# Reading a nanobody's interface with an ester cyclase, swap by swap

The target, an ester cyclase from Oceanospirillaceae: MTEDNKKLVEQFIYHAWGKGRYHLVRQMIARDFLYHACQSMATNGIDVLIDEIDTLRKALGDFDLVIEDILGEGDRVISVMTLCGTFNKSVFGISPNQKAIGITCAITWQLQRGRVRHMNVMIDMANIQRQLAAA

The starting binder, a 113-residue nanobody (VHH): QVQLQESGGGLVQAGGSLRLSCAASGNTFGIKIMGWYRQAPGKEREFVAAITDNGKKLYADSVKGRFTISRDNAKNTVYLQMNSLKPEDTAVYYCASKFGYYWGQGTQVTVSS

Folding the sequences together gives this model.
Amino acid sequence: MTEDNKKLVEQFIYHAWGKGRYHLVRQMIARDFLYHACQSMATNGIDVLIDEIDTLRKALGDFDLVIEDILGEGDRVISVMTLCGTFNKSVFGISPNQKAIGITCAITWQLQRGRVRHMNVMIDMANIQRQLAAA
Amino acid sequence: QVQLQESGGGLVQAGGSLRLSCAASGNTFGIKIMGWYRQAPGKEREFVAAITDNGKKLYADSVKGRFTISRDNAKNTVYLQMNSLKPEDTAVYYCASKFGYYWGQGTQVTVSS
Repeated sequence: MTEDNKKLVEQFIYHAWGKGRYHLVRQMIARDFLYHACQSMATNGIDVLIDEIDTLRKALGDFDLVIEDILGEGDRVISVMTLCGTFNKSVFGISPNQKAIGITCAITWQLQRGRVRHMNVMIDMANIQRQLAAA
Repeated sequence: QVQLQESGGGLVQAGGSLRLSCAASGNTFGIKIMGWYRQAPGKEREFVAAITDNGKKLYADSVKGRFTISRDNAKNTVYLQMNSLKPEDTAVYYCASKFGYYWGQGTQVTVSS
């Protein structure tokens, strides 16, 4: 059901970005899981996704995650979230400035039989650039 | 759309205290992360503090230990308690949502020596 799919996505986000519980994240994906990173033409597996999440979580001191919205239809979900903290380590090819930053992204999801099959992550880079210019 | 209204600015002596408020109204989308920026004359706008709806707080180094951000989610209001004020804190203080997606009109804080 669409409501079950939205709850699955919320749980995935909480484990992955919220808590870094990657062993649980690995149990939540389909056998043929594919991840499409922002600005990438390549498709990737779960190991790349986990490495990117871990890099981001470590780049932001005093890290927090806020889910702005989750919408669903059928086997598809879209989520919008903001990751925030103190920008201490390089991520997305951007040098850190030791100041507060908020990183807003949208994720499209495809679910299959209670598992995540596809993800596409889109990051609001224009907003990041505005924050860095004002810093 | 979210509308942000600051209040509580004014003139205060160095070493004094002031409490700013920012009430958010309109669509609740975009108010889960709220904060404060400031702009002194001739300077760029700078981050002061932010708070998430989970209660996580972020501060600029220049205000840590002197300023406290808090929120009342039932009232959609964020507060900035400013203690041990210095002349360098003189600025227009802006309420902002989600690190600058929406801005208030600003409230003047002037700290005299």

The site lies mostly on the target's strands, at Asp64 to Asp69, Val80, Thr82, Cys84 to Thr86, Ala100 to Gly102 and Thr104. It also takes in loop residues Asp62, Phe63 and Asp124, and helix residues Asn127, Gln131 and Ala134. Numbering runs sequentially along each chain and follows no antibody scheme.

Every structure and outcome here is computed, and none is measured. Each mutant is made from the baseline, the best design up to that point, and compared with it.

## F99I

Q: With F99I, in CDR3, is the binder predicted to become less sticky toward the target?

A: Yes, far less sticky. The binder's Phe99 lies against target Cys84, Ile101, Gly102 and Gln131, and with isoleucine the complex has no dependable modelled arrangement. Isoleucine is also hydrophobic, but it is smaller and branches near the backbone, so it probably cannot cover this patch as a flat ring does. Phe99 stays.

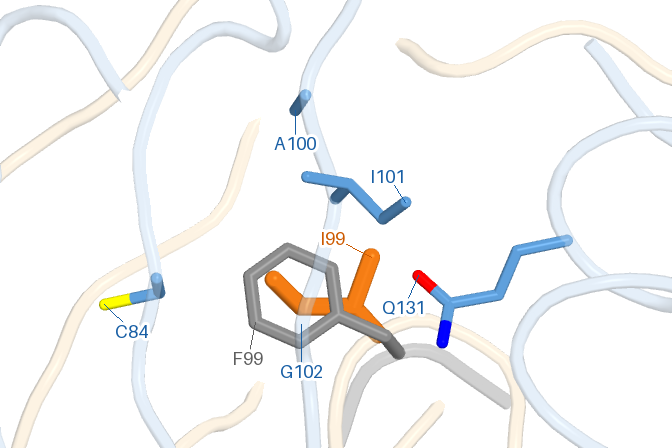
F99I beside target Cys84, Ile101, Gly102 and Gln131, with the old side chain gray, the new one orange and target residues blue. Throughout, dashed lines are the polar contacts of just the one model drawn; a bond that most other predictions lack is treated as absent in the text.

## T52K

Q: What is the predicted effect of T52K, in CDR2, on binding?

A: Strongly negative. The binder's Thr52 hydrogen-bonds to target Asp64 and rests against both Asp64 and Val66. With lysine, no reliable docking emerges. A positive charge might seem to suit the aspartate, but the long chain likely fits poorly where threonine offers a close hydroxyl and a small nonpolar face. The swap is dropped.

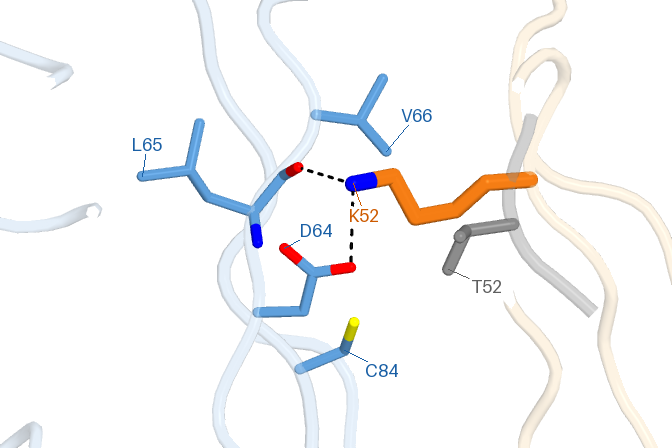
T52K with target Asp64, Leu65, Val66 and Cys84.

## N54T

Q: Compared with the baseline, does the CDR2 swap N54T improve predicted binding?

A: No, it is on a par. The binder's Asn54 hydrogen-bonds to the backbone of target Leu65, whereas threonine only grazes target Asp64. Losing that bond has no clear cost, which suggests it is dispensable. With nothing gained, Asn54 remains.

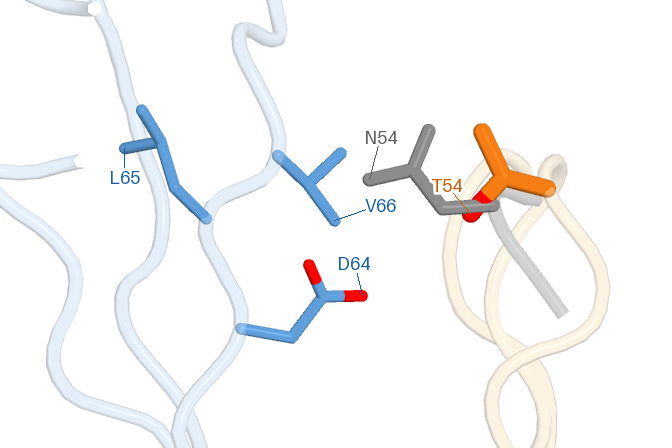
N54T next to target Asp64, Leu65 and Val66.

## K32N

Q: Is the K32N mutant, changed in CDR1, predicted to be the better binder?

A: No, it is predicted to be comparable. The binder's Lys32 lies along target Val66 and Glu68 and hydrogen-bonds to the backbone of Ile67. The shorter asparagine keeps only the Val66 contact. Meanwhile, binder Lys98 gains a salt bridge to target Glu68, which may offset the loss. The baseline keeps Lys32.

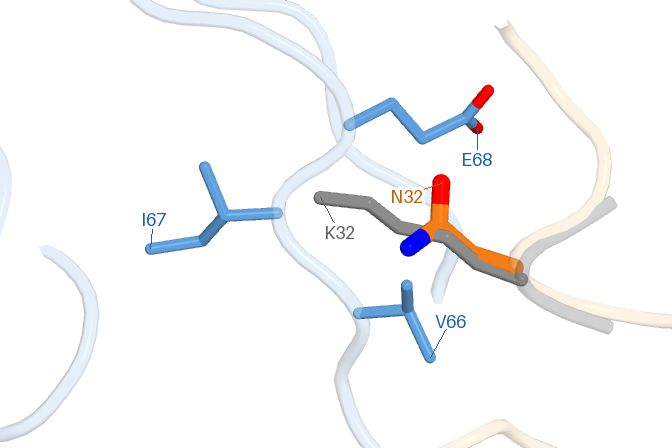
K32N with target Val66, Ile67 and Glu68.

## L58M

Q: Does L58M, in CDR2, make the binder less sticky in the prediction?

A: No, it is about equally sticky. The binder's Leu58 sits against target Cys84 and Gly85, while methionine meets Gly85 and Ala100. One flexible hydrophobic side chain replaces another and the contact shifts, apparently in an even trade. The swap is not kept.

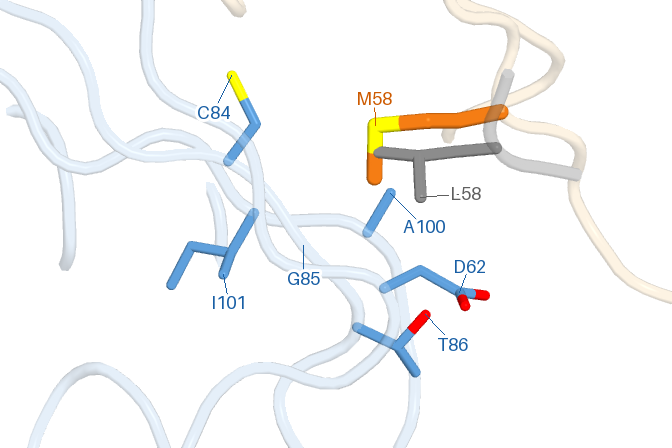
L58M near target Cys84, Gly85 and Ala100.

## F99Q

Q: How does the CDR3 swap F99Q affect predicted binding?

A: Very negatively. Once again the model cannot place the binder with confidence when the ring over target Cys84, Ile101, Gly102 and Gln131 is gone. Glutamine is polar and isoleucine nonpolar, yet both fare badly, so the likely requirement is phenylalanine's broad, flat shape. Phe99 is retained.

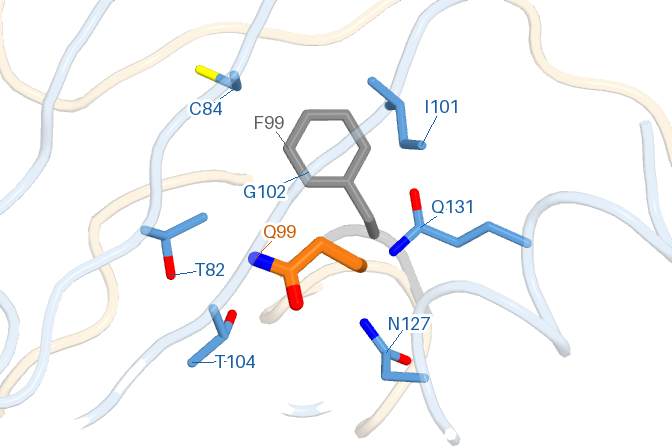
F99Q laid onto the earlier design's pose, with target Cys84, Ile101, Gly102 and Gln131.

## K56N

Q: Against the baseline, is binding expected to improve with K56N, in CDR2?

A: Yes, predicted binding improves. The binder's Lys56 touches target Asp62 and Asp64 without forming a salt bridge. Asparagine gives up Asp62 but stays against Asp64 and hydrogen-bonds to it, and binder Lys98 gains contact with target Thr104. A short amide directed at the carboxylate may serve better here than a mobile charge nearby. K56N joins the baseline.

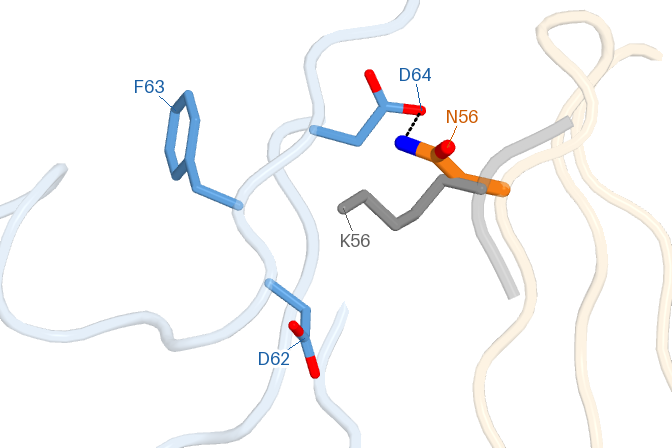
K56N beside target Asp62, Phe63 and Asp64.

## Y101L

Q: Does Y101L, in CDR3, give the better binder in the prediction?

A: No, it is predicted to be worse. The binder's Tyr101 leans on target Thr104 and Asn127 and hydrogen-bonds to Asp124. Leucine makes no lasting contact, and binder Leu58 also loses its touch on target Ala100. This polar patch seems to suit tyrosine's reach and hydroxyl, both of which leucine lacks. Tyr101 stays.

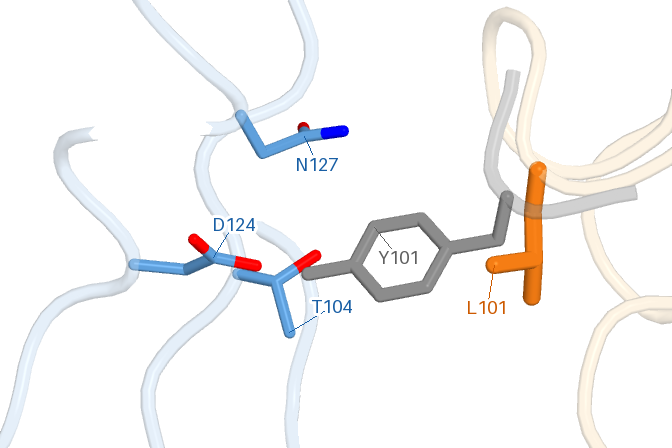
Y101L with target Thr104, Asp124 and Asn127.

## T52N

Q: With T52N in CDR2, is the binder expected to lose stickiness?

A: Yes, by a large margin. In the baseline, binder Thr52 hydrogen-bonds to target Asp64 and nestles against Val66. With asparagine, the model finds no trustworthy placement. Asparagine can donate hydrogen bonds, as can lysine, so that ability alone is not enough. Threonine's compact, branched shape probably matters too, and it is kept.

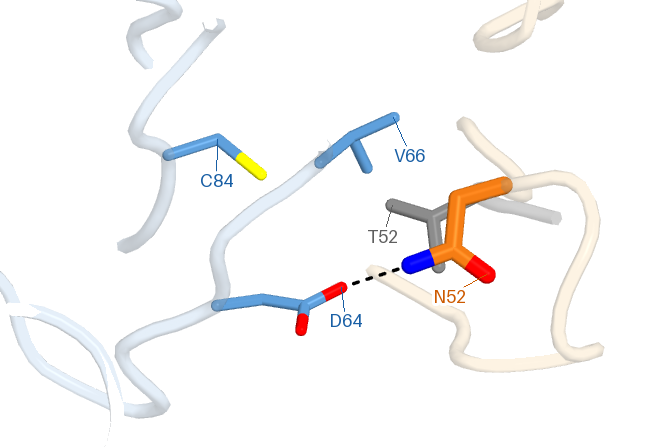
T52N near target Asp64, Val66 and Cys84.

## G30N

Q: What is the predicted effect of the CDR1 swap G30N on binding?

A: Negative. The binder's Gly30 only brushes target Glu68. Asparagine makes fuller contact with it, but neighboring binder Phe29 loses its own contact with that glutamate. Glycine may allow a loop shape that a side chain disturbs, so adding a contact need not improve an interface. Gly30 remains.

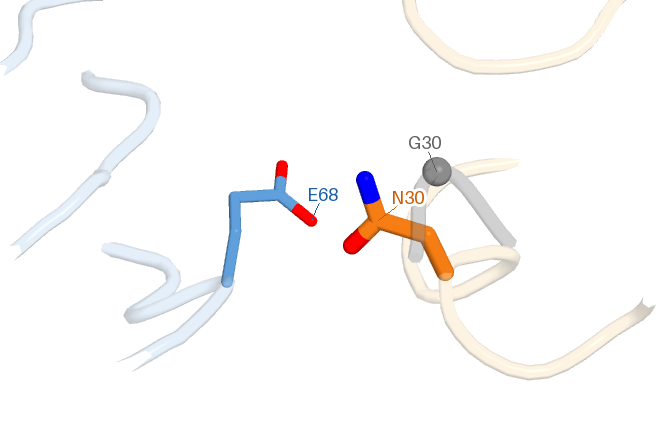
G30N beside target Glu68.

## L58Y

Q: Does the CDR2 swap L58Y improve on the baseline's predicted binding?

A: Yes, it improves. In this baseline, binder Leu58 touches target Gly85 and Ala100. Tyrosine covers both, adds Cys84 and hydrogen-bonds to the backbone of target Asp62. A ring plausibly suits the flat surface left by these small residues.

Elsewhere, binder Ile33 meets target Cys84, binder Thr52 settles against target Asp64, and the backbone of binder Phe47, in the framework, hydrogen-bonds to that of target Ala134. The benefit may therefore be spread across the interface. L58Y is carried forward alongside K56N.

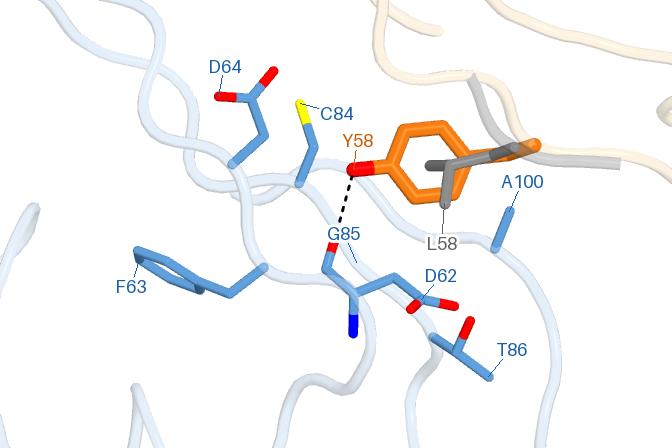
L58Y with target Asp62, Cys84, Gly85 and Ala100.

## N56K/Y58F/K98R

Q: Is N56K/Y58F/K98R, with two swaps in CDR2 and one in CDR3, predicted to be the better binder?

A: Yes, it is predicted to be better. Binder Asn56, which by now simply rests against target Asp64, reverts to a lysine touching Asp62 and Asp64. Binder Phe58 keeps the ring's contacts with target Cys84, Gly85 and Ala100 but loses the hydrogen bond to Asp62. Binder Arg98 touches target Glu68, where lysine touched both Glu68 and Thr104.

These contacts do not explain the gain, and no single swap can take the credit. The result does suggest that the hydroxyl at binder position 58 is optional. All three swaps enter the baseline.

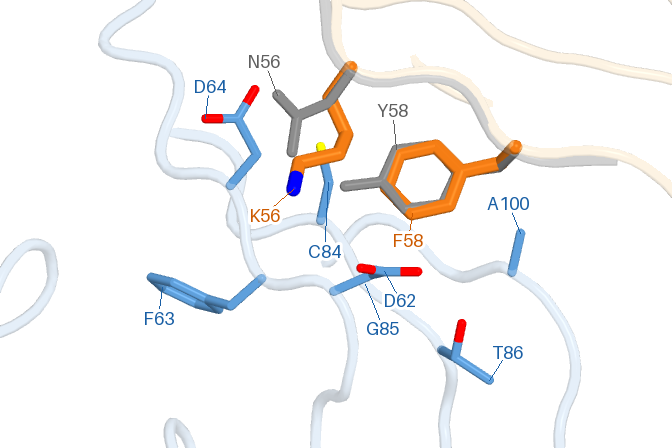
The Y58F/N56K swaps with target Asp62, Asp64, Cys84, Gly85 and Ala100.

## F29Y

Q: Is the binder modelled as less sticky with F29Y, in CDR1?

A: No, it is about as sticky as before. The binder's Phe29 lies against target Glu68 and Asp69, and tyrosine keeps only Asp69. Its added hydroxyl makes no hydrogen bond to either acid, which may be why it brings no advantage. Phe29 stays.

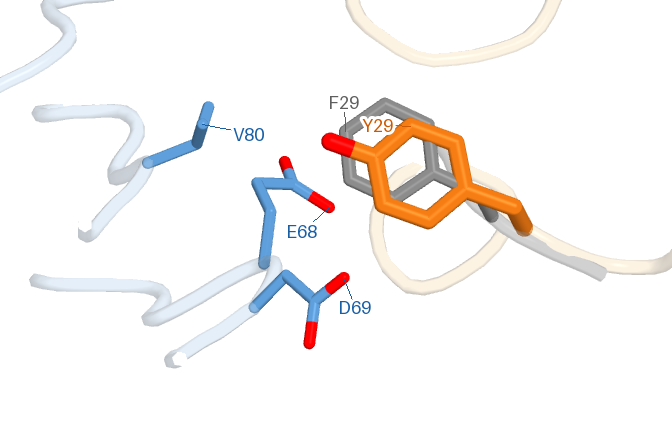
F29Y near target Glu68, Asp69 and Val80.

## R98S

Q: What effect is R98S, in CDR3, expected to have on binding?

A: A neutral one. The binder's Arg98 rests against target Glu68, and serine hydrogen-bonds to the same residue. A small, uncharged side chain does about as well as a long, charged one, so positive charge seems unnecessary here. The baseline retains Arg98.

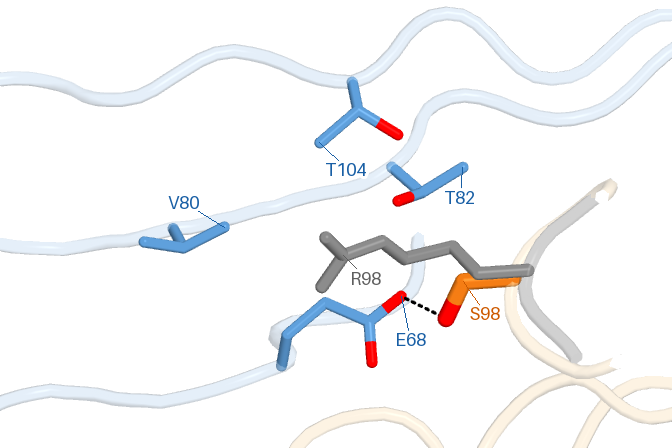
R98S with target Glu68, Val80, Thr82 and Thr104.

## D53T

Q: Next to the baseline, does D53T in CDR2 show improved predicted binding?

A: No, the two are on a par. The binder's Asp53 only skims target Val66, and threonine has no persistent contact. Removing a negative charge near an acidic site might seem useful, but this position is probably too peripheral for it to matter. Asp53 is kept.

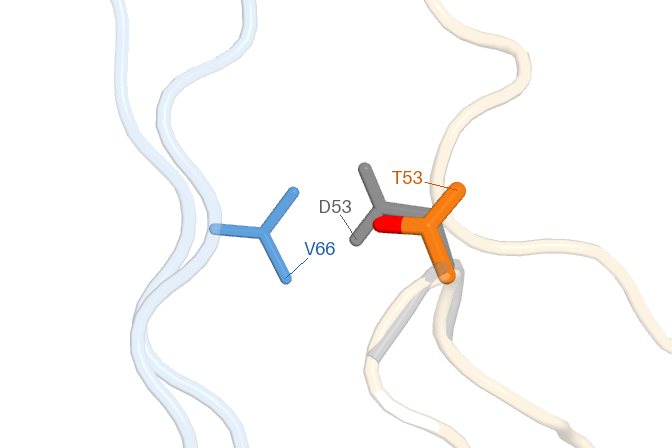
D53T beside target Val66.

## F29S

Q: Does the CDR1 mutant F29S come out as the better binder in the prediction?

A: No, it comes out comparable. Serine barely reaches target Glu68 and Asp69, where the binder's Phe29 made firmer contact. However, binder Arg98 gains a salt bridge to target Glu68 and contact with Thr104, and binder Phe99 forms a backbone hydrogen bond to target Asn127. These may compensate, or the ring may contribute little. The baseline is unchanged.

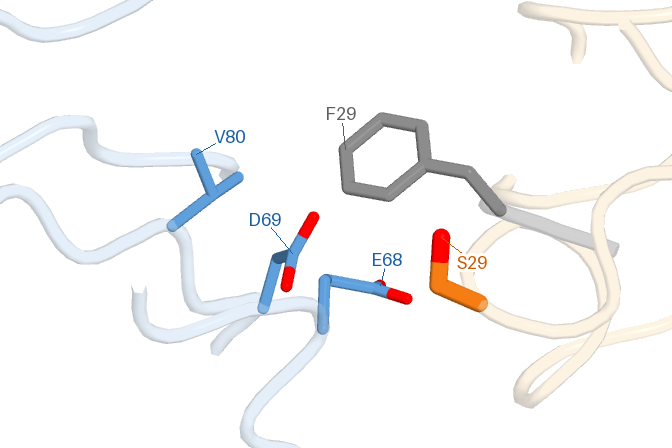
F29S with target Glu68, Asp69 and Val80.

## F29G/G30L/Y101W

Q: With F29G/G30L/Y101W, spanning CDR1 and CDR3, is the binder predicted to become less sticky?

A: Yes, less sticky. Binder Gly29 and Leu30 hold no steady contact, so their predecessors' contacts with target Glu68 and Asp69 disappear. Binder Trp101 only grazes target Thr104 and Asp124, losing tyrosine's hydrogen bond to Asp124 and its contact with Asn127. Binder Arg98 gains a salt bridge to target Glu68, which is apparently not enough.

The decline fits the earlier results with G30N and Y101L, but it cannot be assigned to any one swap. None is kept.

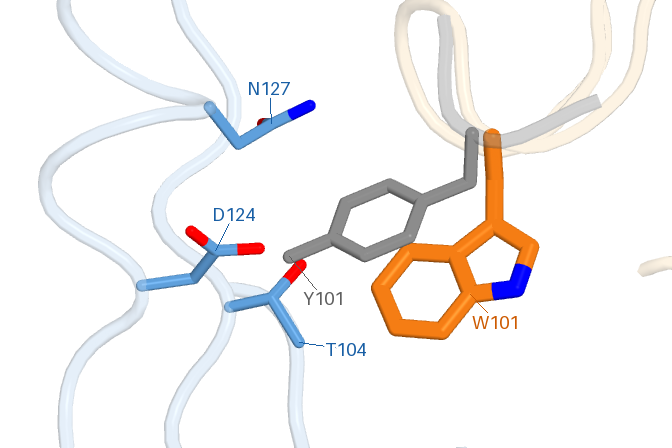
The Y101W swap beside target Thr104, Asp124 and Asn127.

## F29M

Q: How does F29M in CDR1 affect predicted binding?

A: Neutral. Methionine stays against target Asp69 but lacks the contact that binder Phe29 makes with Glu68. Tyrosine, serine and methionine all give similar results, so this position appears tolerant of both size and polarity. Phe29 remains.

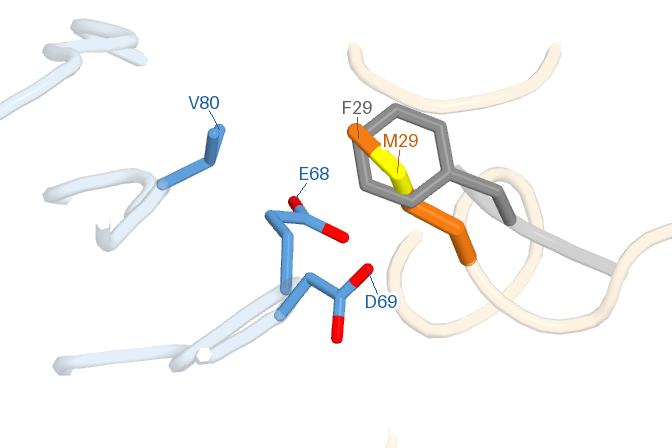
F29M near target Glu68, Asp69 and Val80.

## The resulting design

The best design overall is the N56K/Y58F/K98R mutant: QVQLQESGGGLVQAGGSLRLSCAASGNTFGIKIMGWYRQAPGKEREFVAAITDNGKKFYADSVKGRFTISRDNAKNTVYLQMNSLKPEDTAVYYCASRFGYYWGQGTQVTVSS

Because binder position 56 returns to lysine, the net change from the start is just L58F/K98R. The design is predicted to bind far better than the starting nanobody, and its interface is modelled with confidence.

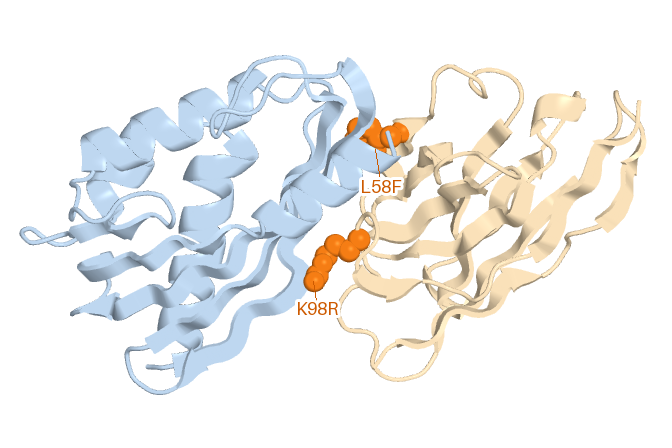
The whole final complex, with the target pale blue, the binder pale orange and the side chains that differ from the start as orange spheres.

## What this target wants from a binder

The predictions depend most on binder Phe99 and Thr52. They favor a flat aromatic ring at 99, against target Ile101, Gly102 and Gln131, and a compact threonine at 52, bonding to target Asp64 beside Val66. They also favor tyrosine at binder position 101, reaching target Asp124, and an aromatic ring at 58, covering target Cys84, Gly85 and Ala100. Binder Ile33 and framework residues Tyr37 and Phe47 add contacts but are untested.

The predictions allow more freedom at binder positions 29, 32, 53, 54 and 98, while the choice between lysine and asparagine at 56 may depend on the other swaps present. They disfavor isoleucine or glutamine at 99, lysine or asparagine at 52, leucine at 101 and asparagine in place of Gly30. Although the site is acidic, they appear to favor close fit and well-placed hydrogen bonds over simply adding positive charge.